Editing a nanobody against an AraC family transcriptional regulator

The target, an AraC family transcriptional regulator or possibly one domain of it: MPSPHTLLLQQPGPRPAFYRVAEHLWGAGCNVDSDGDSRTADDDQWTELTLILRNSSQQRLDIEPLSLAPLVLLIRASQADLGQKAAQFIQSVAGGTLQAPIKDR

The starting nanobody: EVQLVESGGGLVKPGGSLRLSCAASGFTVSDYDLFWFRQAPGKEREFVSAIETGGDTMYADSVKGRFTISRDNAKNSLYLQMNSLRAEDTAVYYCVTPIVNPYRRRVYWGQGTLVTVSS

Predicted structure:
């Protein structure tokens, strides 16, 4: 199992539709497996999202709530740049405070 | 069965120090990200600190430089060293772990330990 890179997004508002996250990461027409709690394609209240790119790259994003009141999303990715890109896009749409790991010297 | 039991809370003067412990059972602490959250009276729960499986740490801006998260894999425990305590650090502190597999997504919270910082 790959070591995930973890970020937190604290108190975001309405999130972008899950397919927009995939398109942001891998472009329009990307072939992904998706899972989560979106009720419709345009759901902006989802709290769970898994995206796995269908190729041999092993690129994976998992998002889940650590807390619902207040909403705190745990964002985990197979690569650090993937997680950062996803978290920044979601923050740009939803707002919230992004927390990333502190690299010590 | 997953259990998280916090301890080490108490009454301390401003500028003082406390070390919180979280004893974990039912899982191996090195396999999961581990978190401290806190809830002050009348406020929502807020993130304090985290340690990733790989050992990288995260801190809320309000505690950076004062608090240090660590884990002891041999004792299956998580710790929070809190220095230079202030009145605003008064809260119930929770140990939190998301234990996730393909068929179950569960976030476990301890019962909390109260920290009171007062002169």
């Amino acid at each position: 199992m790959p070591s995930p890179h973890t970020l937190l997004l604290q108190q975001p508002g309405p999130r972008p539709a899950f397919y927009r996250v995939a398109e942001h990461l891998w472009g329009a027409g990307c072939n992904v497996d998706s899972d989560g709690d979106s009720r419709t394609a345009d759901d902006d209240q989802w709290t769970e999202l898994t995206l796995i790119l269908r190729n041999s790259s092993q690129q994976r994003l998992d998002i889940e709530p650590l807390s619902l009141a207040p909403l705190v999303l745990l964002i985990r990715a197979s690569q650090a740049d993937l997680g950062q890109k996803a978290a920044q896009f979601i923050q740009s749409v939803a707002g919230g405070t992004l927390q990333a790991p502190i690299k010590d010297r | 069965e997953v259990q998280l039991v916090e301890s080490g809370g108490g009454l301390v003067k401003p500028g003082g120090s406390l070390r919180l412990s979280c004893a974990a059972s039912g899982f191996t602490v090195s396999d999961y990200d581990l978190f401290w959250f806190r809830q002050a009276p009348g406020k929502e729960r807020e993130f304090v600190s985290a340690i990733e499986t790989g050992g990288d740490t995260m801190y809320a801006d309000s505690v950076k430089g004062r608090f240090t998260i660590s884990r002891d894999n041999a004792k299956n425990s998580l710790y929070l060293q809190m220095n230079s305590l202030r009145a605003e650090d008064t809260a119930v502190y929770y140990c939190v772990t998301p234990i996730v597999n393909p068929y179950r997504r569960r976030v476990y919270w301890g019962q909390g330990t109260l920290v009171t910082v007062s002169s």

The site is mostly a face of strands. The target's Leu8, Leu66, Val72 and Leu74 form a hydrophobic patch, covered by the binder's Phe35, Phe37 and Phe47. Beside it lie the target's charged Glu64 and Arg76, while its loop around Pro101 and Ile102 runs along the binder's CDR2. Numbering is sequential along each chain, with no antibody scheme.

All structures and outcomes here come from computed predictions of the interface, not from measurement. Each design edits the baseline, meaning the best binder so far.

1. P98S replaces a CDR3 proline that rests against the target's Leu66 and Leu74. As modeled, the edit appears to enhance binding. Ser98 hydrogen bonds to target Glu64, and binder Asp56 gains a salt bridge to target Lys103. The position borders both leucines and charges, so a small polar side chain plausibly earns more here than the ring did. P98S enters the baseline.

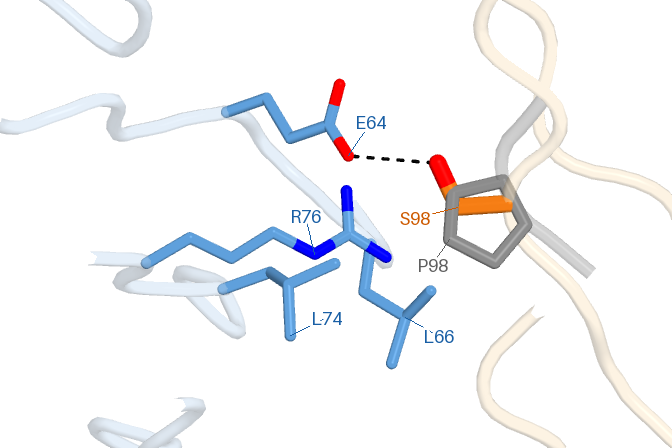
P98S, with the old side chain gray, the new one orange, and target Glu64, Leu66, Leu74 and Arg76 blue. Dashes in these pictures mark polar contacts in a single prediction; the text goes by what most predictions agree on, which may be fewer bonds.

2. D33F puts an aromatic ring in CDR1, where the aspartate hydrogen bonds to target Thr6 and pairs with target Arg76. For this variant, predicted binding deteriorates sharply. No reliable placement of the binder emerges, so there are no new contacts to read. Losing the arginine's charge partner while adding bulk is the likely cause. Asp33 stays.

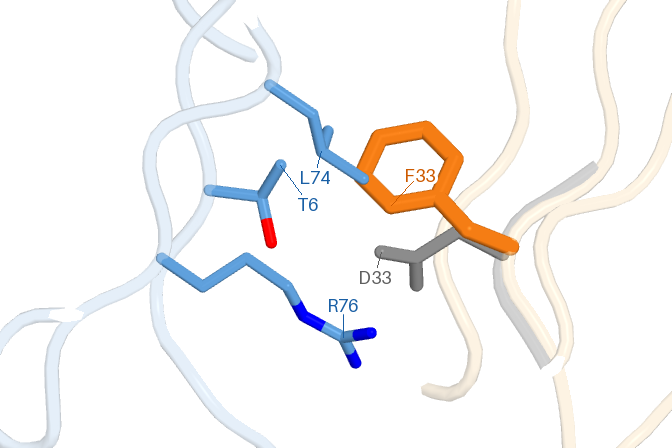
D33F beside target Thr6, Leu74 and Arg76.

3. D33H offers histidine to the same target partners, Thr6 and Arg76. Given this edit, the binder is predicted to bind worse. His33 only grazes them, and although hydrogen bonds appear elsewhere, binder Arg105 now sits near the like charge of target Arg76. Histidine is polar but mostly neutral, so both replacements suggest that this position needs a compact acid. The edit is dropped.

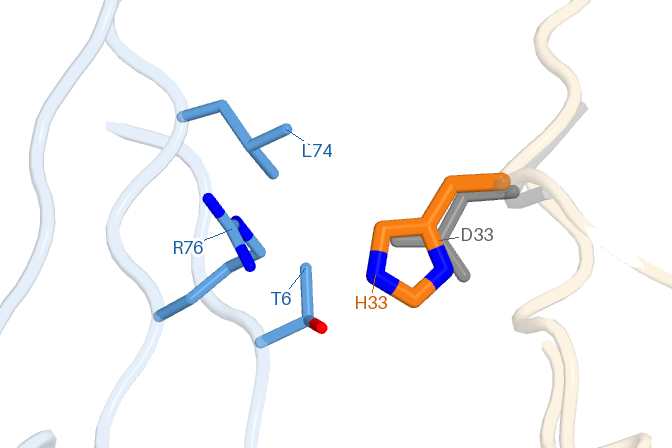
D33H beside target Thr6, Leu74 and Arg76.

4. V29I enlarges a CDR1 residue that has no lasting contact with the target. As modeled, this appears to leave binding unaffected. Ile29 does not engage the target either. The salt bridge from binder Asp56 to target Lys103 disappears, which suggests it is worth little. The baseline keeps Val29.

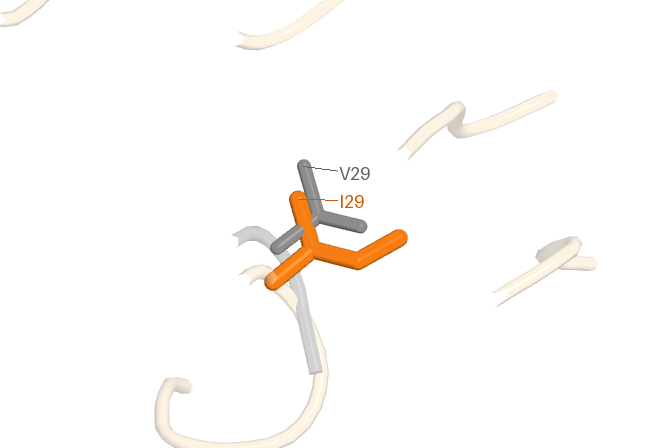
V29I, with no target residue near enough to draw.

5. S98W places the largest side chain where the binder's serine hydrogen bonds to target Glu64. Binding of this variant is expected to deteriorate severely, and the prediction settles on no trustworthy complex. Proline and serine both fit here, so I suspect the indole is simply too big for the space. Ser98 remains.

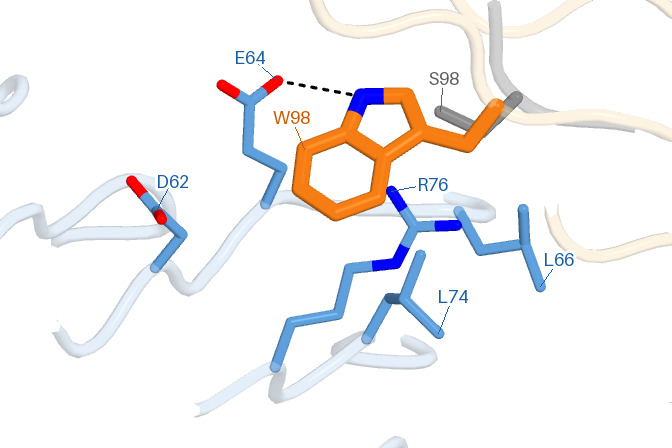
S98W among target Asp62, Glu64, Leu66, Leu74 and Arg76.

6. F35I changes the CDR1 ring that spans the target's Leu8, Leu66 and Leu74. With isoleucine there, the binder is expected to bind worse. Ile35 reaches only Leu66, and a hydrogen bond gained between binder Arg105 and target Thr50 does not make up the difference. The shorter, branched side chain seems unable to cover the patch, so Phe35 is retained.

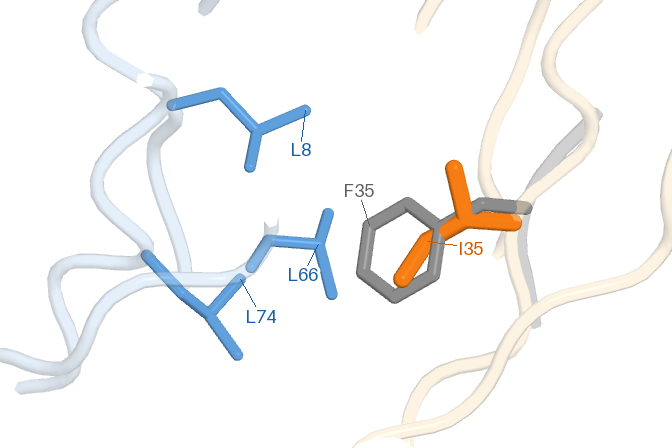
F35I against target Leu8, Leu66 and Leu74.

7. E52L removes a CDR2 glutamate that lies against target Thr6 and Pro101 and hydrogen bonds to the Thr6 backbone. The modeled edit appears to enhance binding. Leu52 keeps both packing partners without the hydrogen bond. A few other contacts lapse, including the bridge from binder Asp56 to target Lys103. A proline ring and a threonine methyl probably suit leucine better than a charge that must shed water. E52L joins P98S in the baseline.

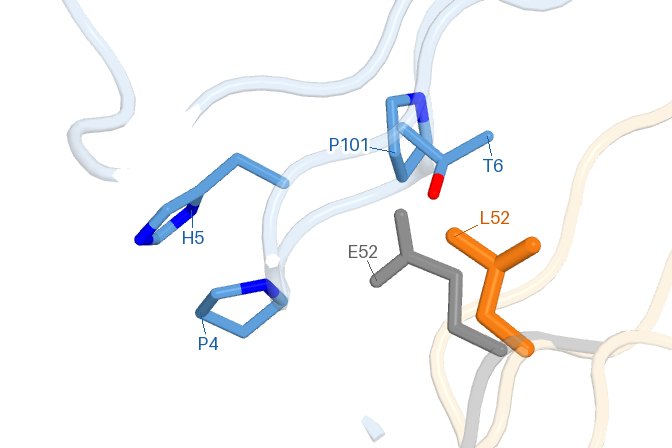
E52L near target Pro4, His5, Thr6 and Pro101.

8. D56E and V107P come together. In CDR2, Asp56 only brushes target residues around Pro101 to Lys103, while in CDR3, Val107 leans on target Leu66. For this double variant, predicted binding deteriorates. Glu56 settles against target Pro101 as binder Leu52 loses that contact, and Pro107 still meets Leu66. The longer acid may displace the leucine, or the proline may strain the backbone, but the two effects cannot be separated. Neither edit is kept.

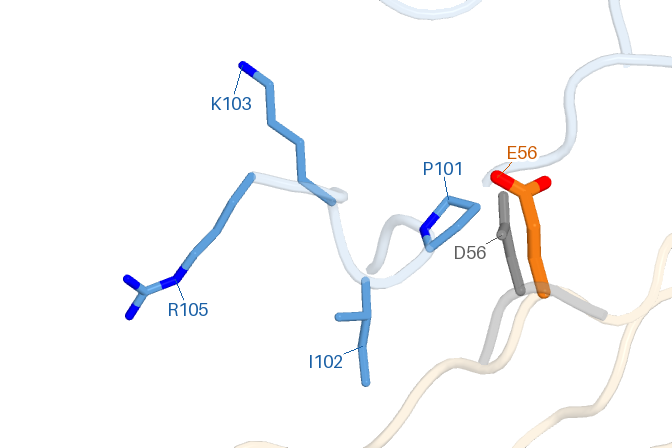
D56E beside target Pro101, Ile102 and Lys103.

9. F35L tries another aliphatic residue in place of the ring covering target Leu8, Leu66 and Leu74. Given leucine, the binder is predicted to bind far worse. Like isoleucine, Leu35 touches only Leu66, which supports the idea that the patch needs the breadth of a ring. The contacts do not explain why leucine costs more than isoleucine. Phe35 stays.

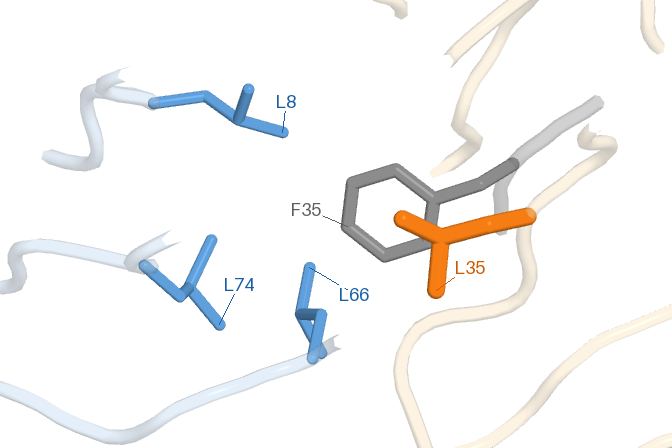
F35L against target Leu8, Leu66 and Leu74.

10. R105N shortens and neutralizes a CDR3 arginine that forms a salt bridge with target Glu64. As modeled, it appears to leave binding about the same. Asn105 lies against Glu64 and hydrogen bonds to it, so a neutral polar contact can apparently stand in for the ion pair. The baseline keeps Arg105.

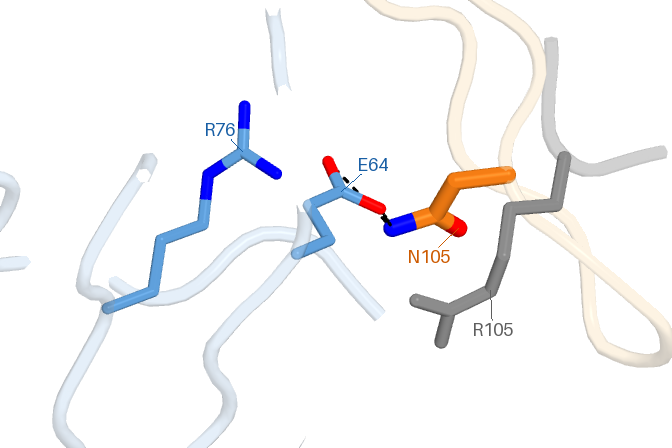
R105N near target Glu64 and Arg76.

11. T53D in CDR2 and I99P in CDR3 change two residues that make no consistent contact with the target. For this pair, binding is predicted to improve. Asp53 hydrogen bonds to target Ser3, and the Pro99 backbone to target Arg76. Binder Ser98 also bonds to Arg76, while binder Val100 and Pro102 meet target Pro4 and Arg60, respectively. Binder Arg105 gives up its bridge to target Glu64. CDR3 seems to settle more fully onto the surface, though neither edit can be credited alone. Both enter the baseline.

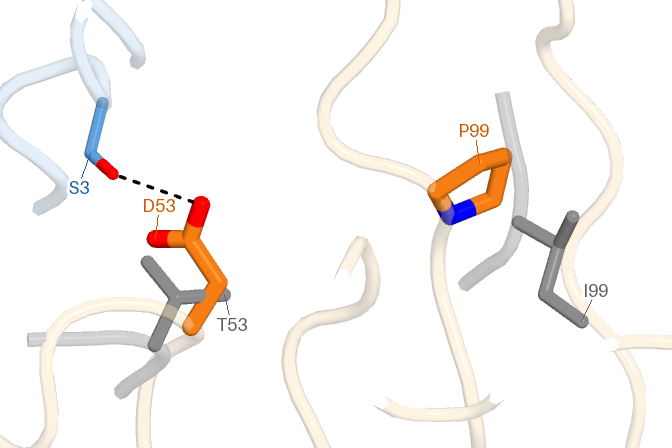
T53D and I99P, with target Ser3.

12. L34N makes a CDR1 leucine polar, at a position with no stable target contact. With this edit, the binder is expected to bind no differently. Asn34 also stays clear of the target, and a backbone hydrogen bond between binder Tyr59 and target Gln99 is lost without evident cost. Unlike its two neighbors, this side chain probably points away from the interface. Leu34 is retained.

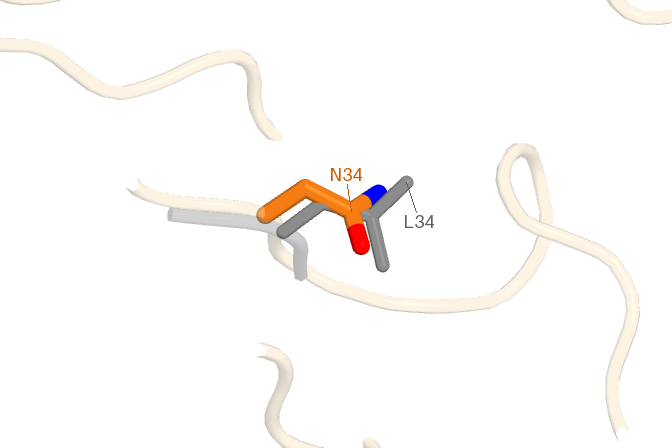
L34N, with no target residue close enough to show.

13. Y103D and R104N shift CDR3 toward negative charge. Tyr103 only skims target Arg60, and binder Arg104 has no regular partner on the target. Modeled together, the edits appear to leave binding unaffected. Neither new residue holds a contact, so Asp103 does not pair with the nearby arginine. Both positions probably face mostly solvent, and the baseline is unchanged.

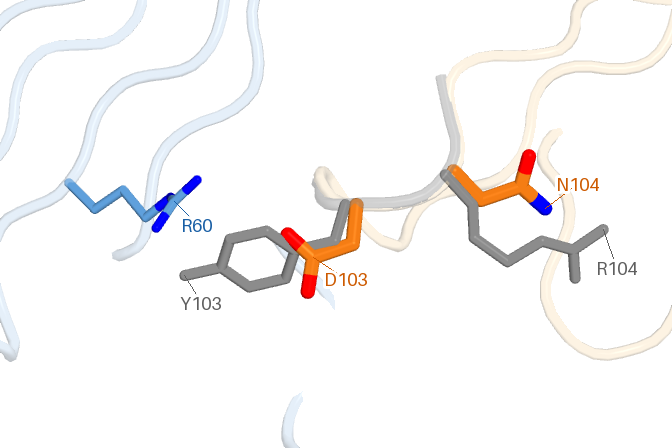
Y103D and R104N, with target Arg60.

14. T57V and P99Y alter two binder residues that hydrogen bond through their main chains: Thr57 in CDR2 to the backbone of target Ile102, and Pro99 to target Arg76. For this variant, predicted binding persists essentially unchanged. Val57 and Tyr99 keep both bonds, although a few contacts elsewhere fall away. The Arg76 bond therefore seems not to require proline's rigidity. Neither edit is adopted.

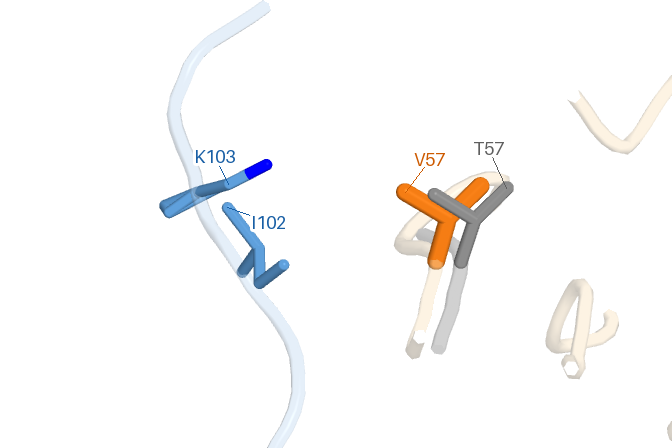
T57V beside target Ile102 and Lys103.

15. T57M changes only the threonine whose backbone pairs with target Ile102. Given methionine, the binder is expected to bind much as before. The backbone bond survives again, while binder Tyr59 gains contact with Ile102 and binder Met58 loses target Leu8. With threonine, valine and methionine all tolerated, the main chain seems to do the work here. Thr57 stays.

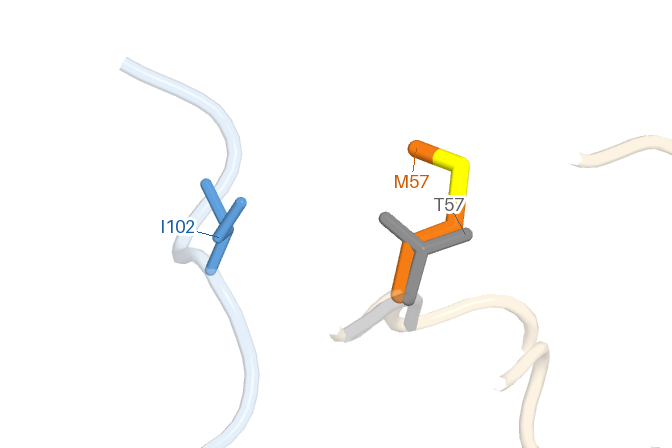
T57M beside target Ile102.

16. V107W enlarges the CDR3 valine that sits against target Leu66. As modeled, this appears to impair binding greatly. Trp107 hardly reaches target Glu64 and Leu66, and the whole binder shifts. Its Phe35, Phe37 and Phe47 lose target Leu8, Val72 and Gln10, respectively. The indole probably cannot fit in the original arrangement and pries the aromatic face out of position. Val107 is kept.

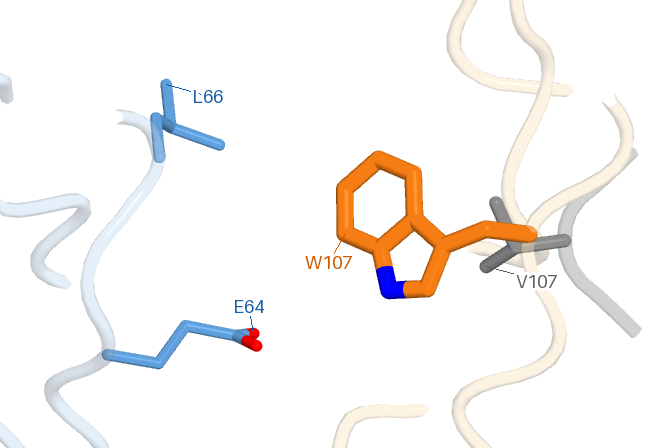
V107W near target Glu64 and Leu66, with the old binder laid onto the new pose.

17. L52R and Y59I both fall in CDR2, where Leu52 contacts target Thr6 and Pro101, and Tyr59 makes a backbone hydrogen bond to target Gln99. For this variant, binding is predicted to deteriorate. Arg52 keeps Thr6 and bonds to the backbone of target Pro4, but leaves Pro101. Ile59 preserves its backbone bond and adds contact with target Ile102. A penalty for restoring charge at position 52 would agree with design 7, though Y59I may share the responsibility. Both edits are set aside.

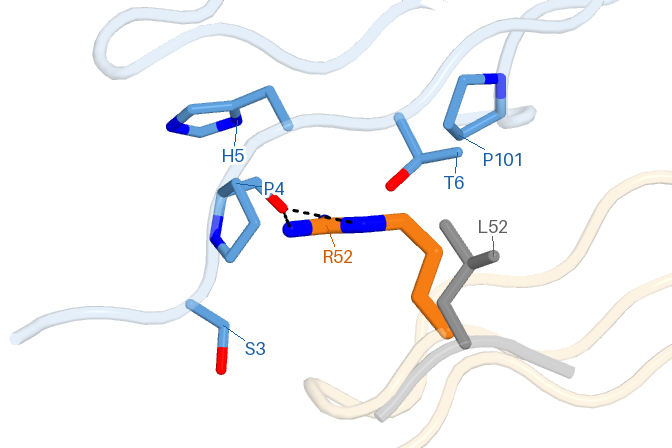
L52R among target Ser3, Pro4, His5, Thr6 and Pro101.

The best binder overall is design 11, which carries E52L, T53D, P98S and I99P. It is predicted to bind far better than the starting nanobody, and its interface is modeled with confidence.

Its sequence: EVQLVESGGGLVKPGGSLRLSCAASGFTVSDYDLFWFRQAPGKEREFVSAILDGGDTMYADSVKGRFTISRDNAKNSLYLQMNSLRAEDTAVYYCVTSPVNPYRRRVYWGQGTLVTVSS

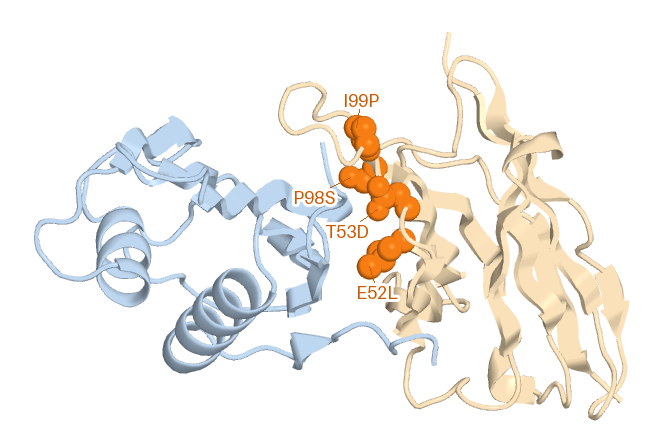
The whole final complex, with the target pale blue, the binder pale orange and the side chains that differ from the start as orange spheres.

The predictions favor a binder that covers the target's leucine patch with aromatic rings and borders it with compact side chains. Binder Phe35 spans three target leucines, and neither aliphatic substitute matches it. Framework Phe37 and Phe47 extend that surface, although no design tests them. Binder Asp33 supplies the favored acid opposite target Arg76, a small polar Ser98 reaches both target Glu64 and Arg76, and a modest hydrophobe, Val107, fits against target Leu66.

In CDR2, the predictions prefer nonpolar Leu52 against target Thr6 and Pro101. Binder Asp53 and Pro99 are favored as a pair, with their separate shares unknown. Binder positions 57, 59 and 99 hydrogen bond through the backbone and keep those bonds with other side chains, while the edits tried at 29, 34 and 103 to 105 make little predicted difference. What the predictions argue against is tryptophan's bulk at binder positions 98 and 107, losing the acid at 33 or the ring at 35, and probably a charge at 52.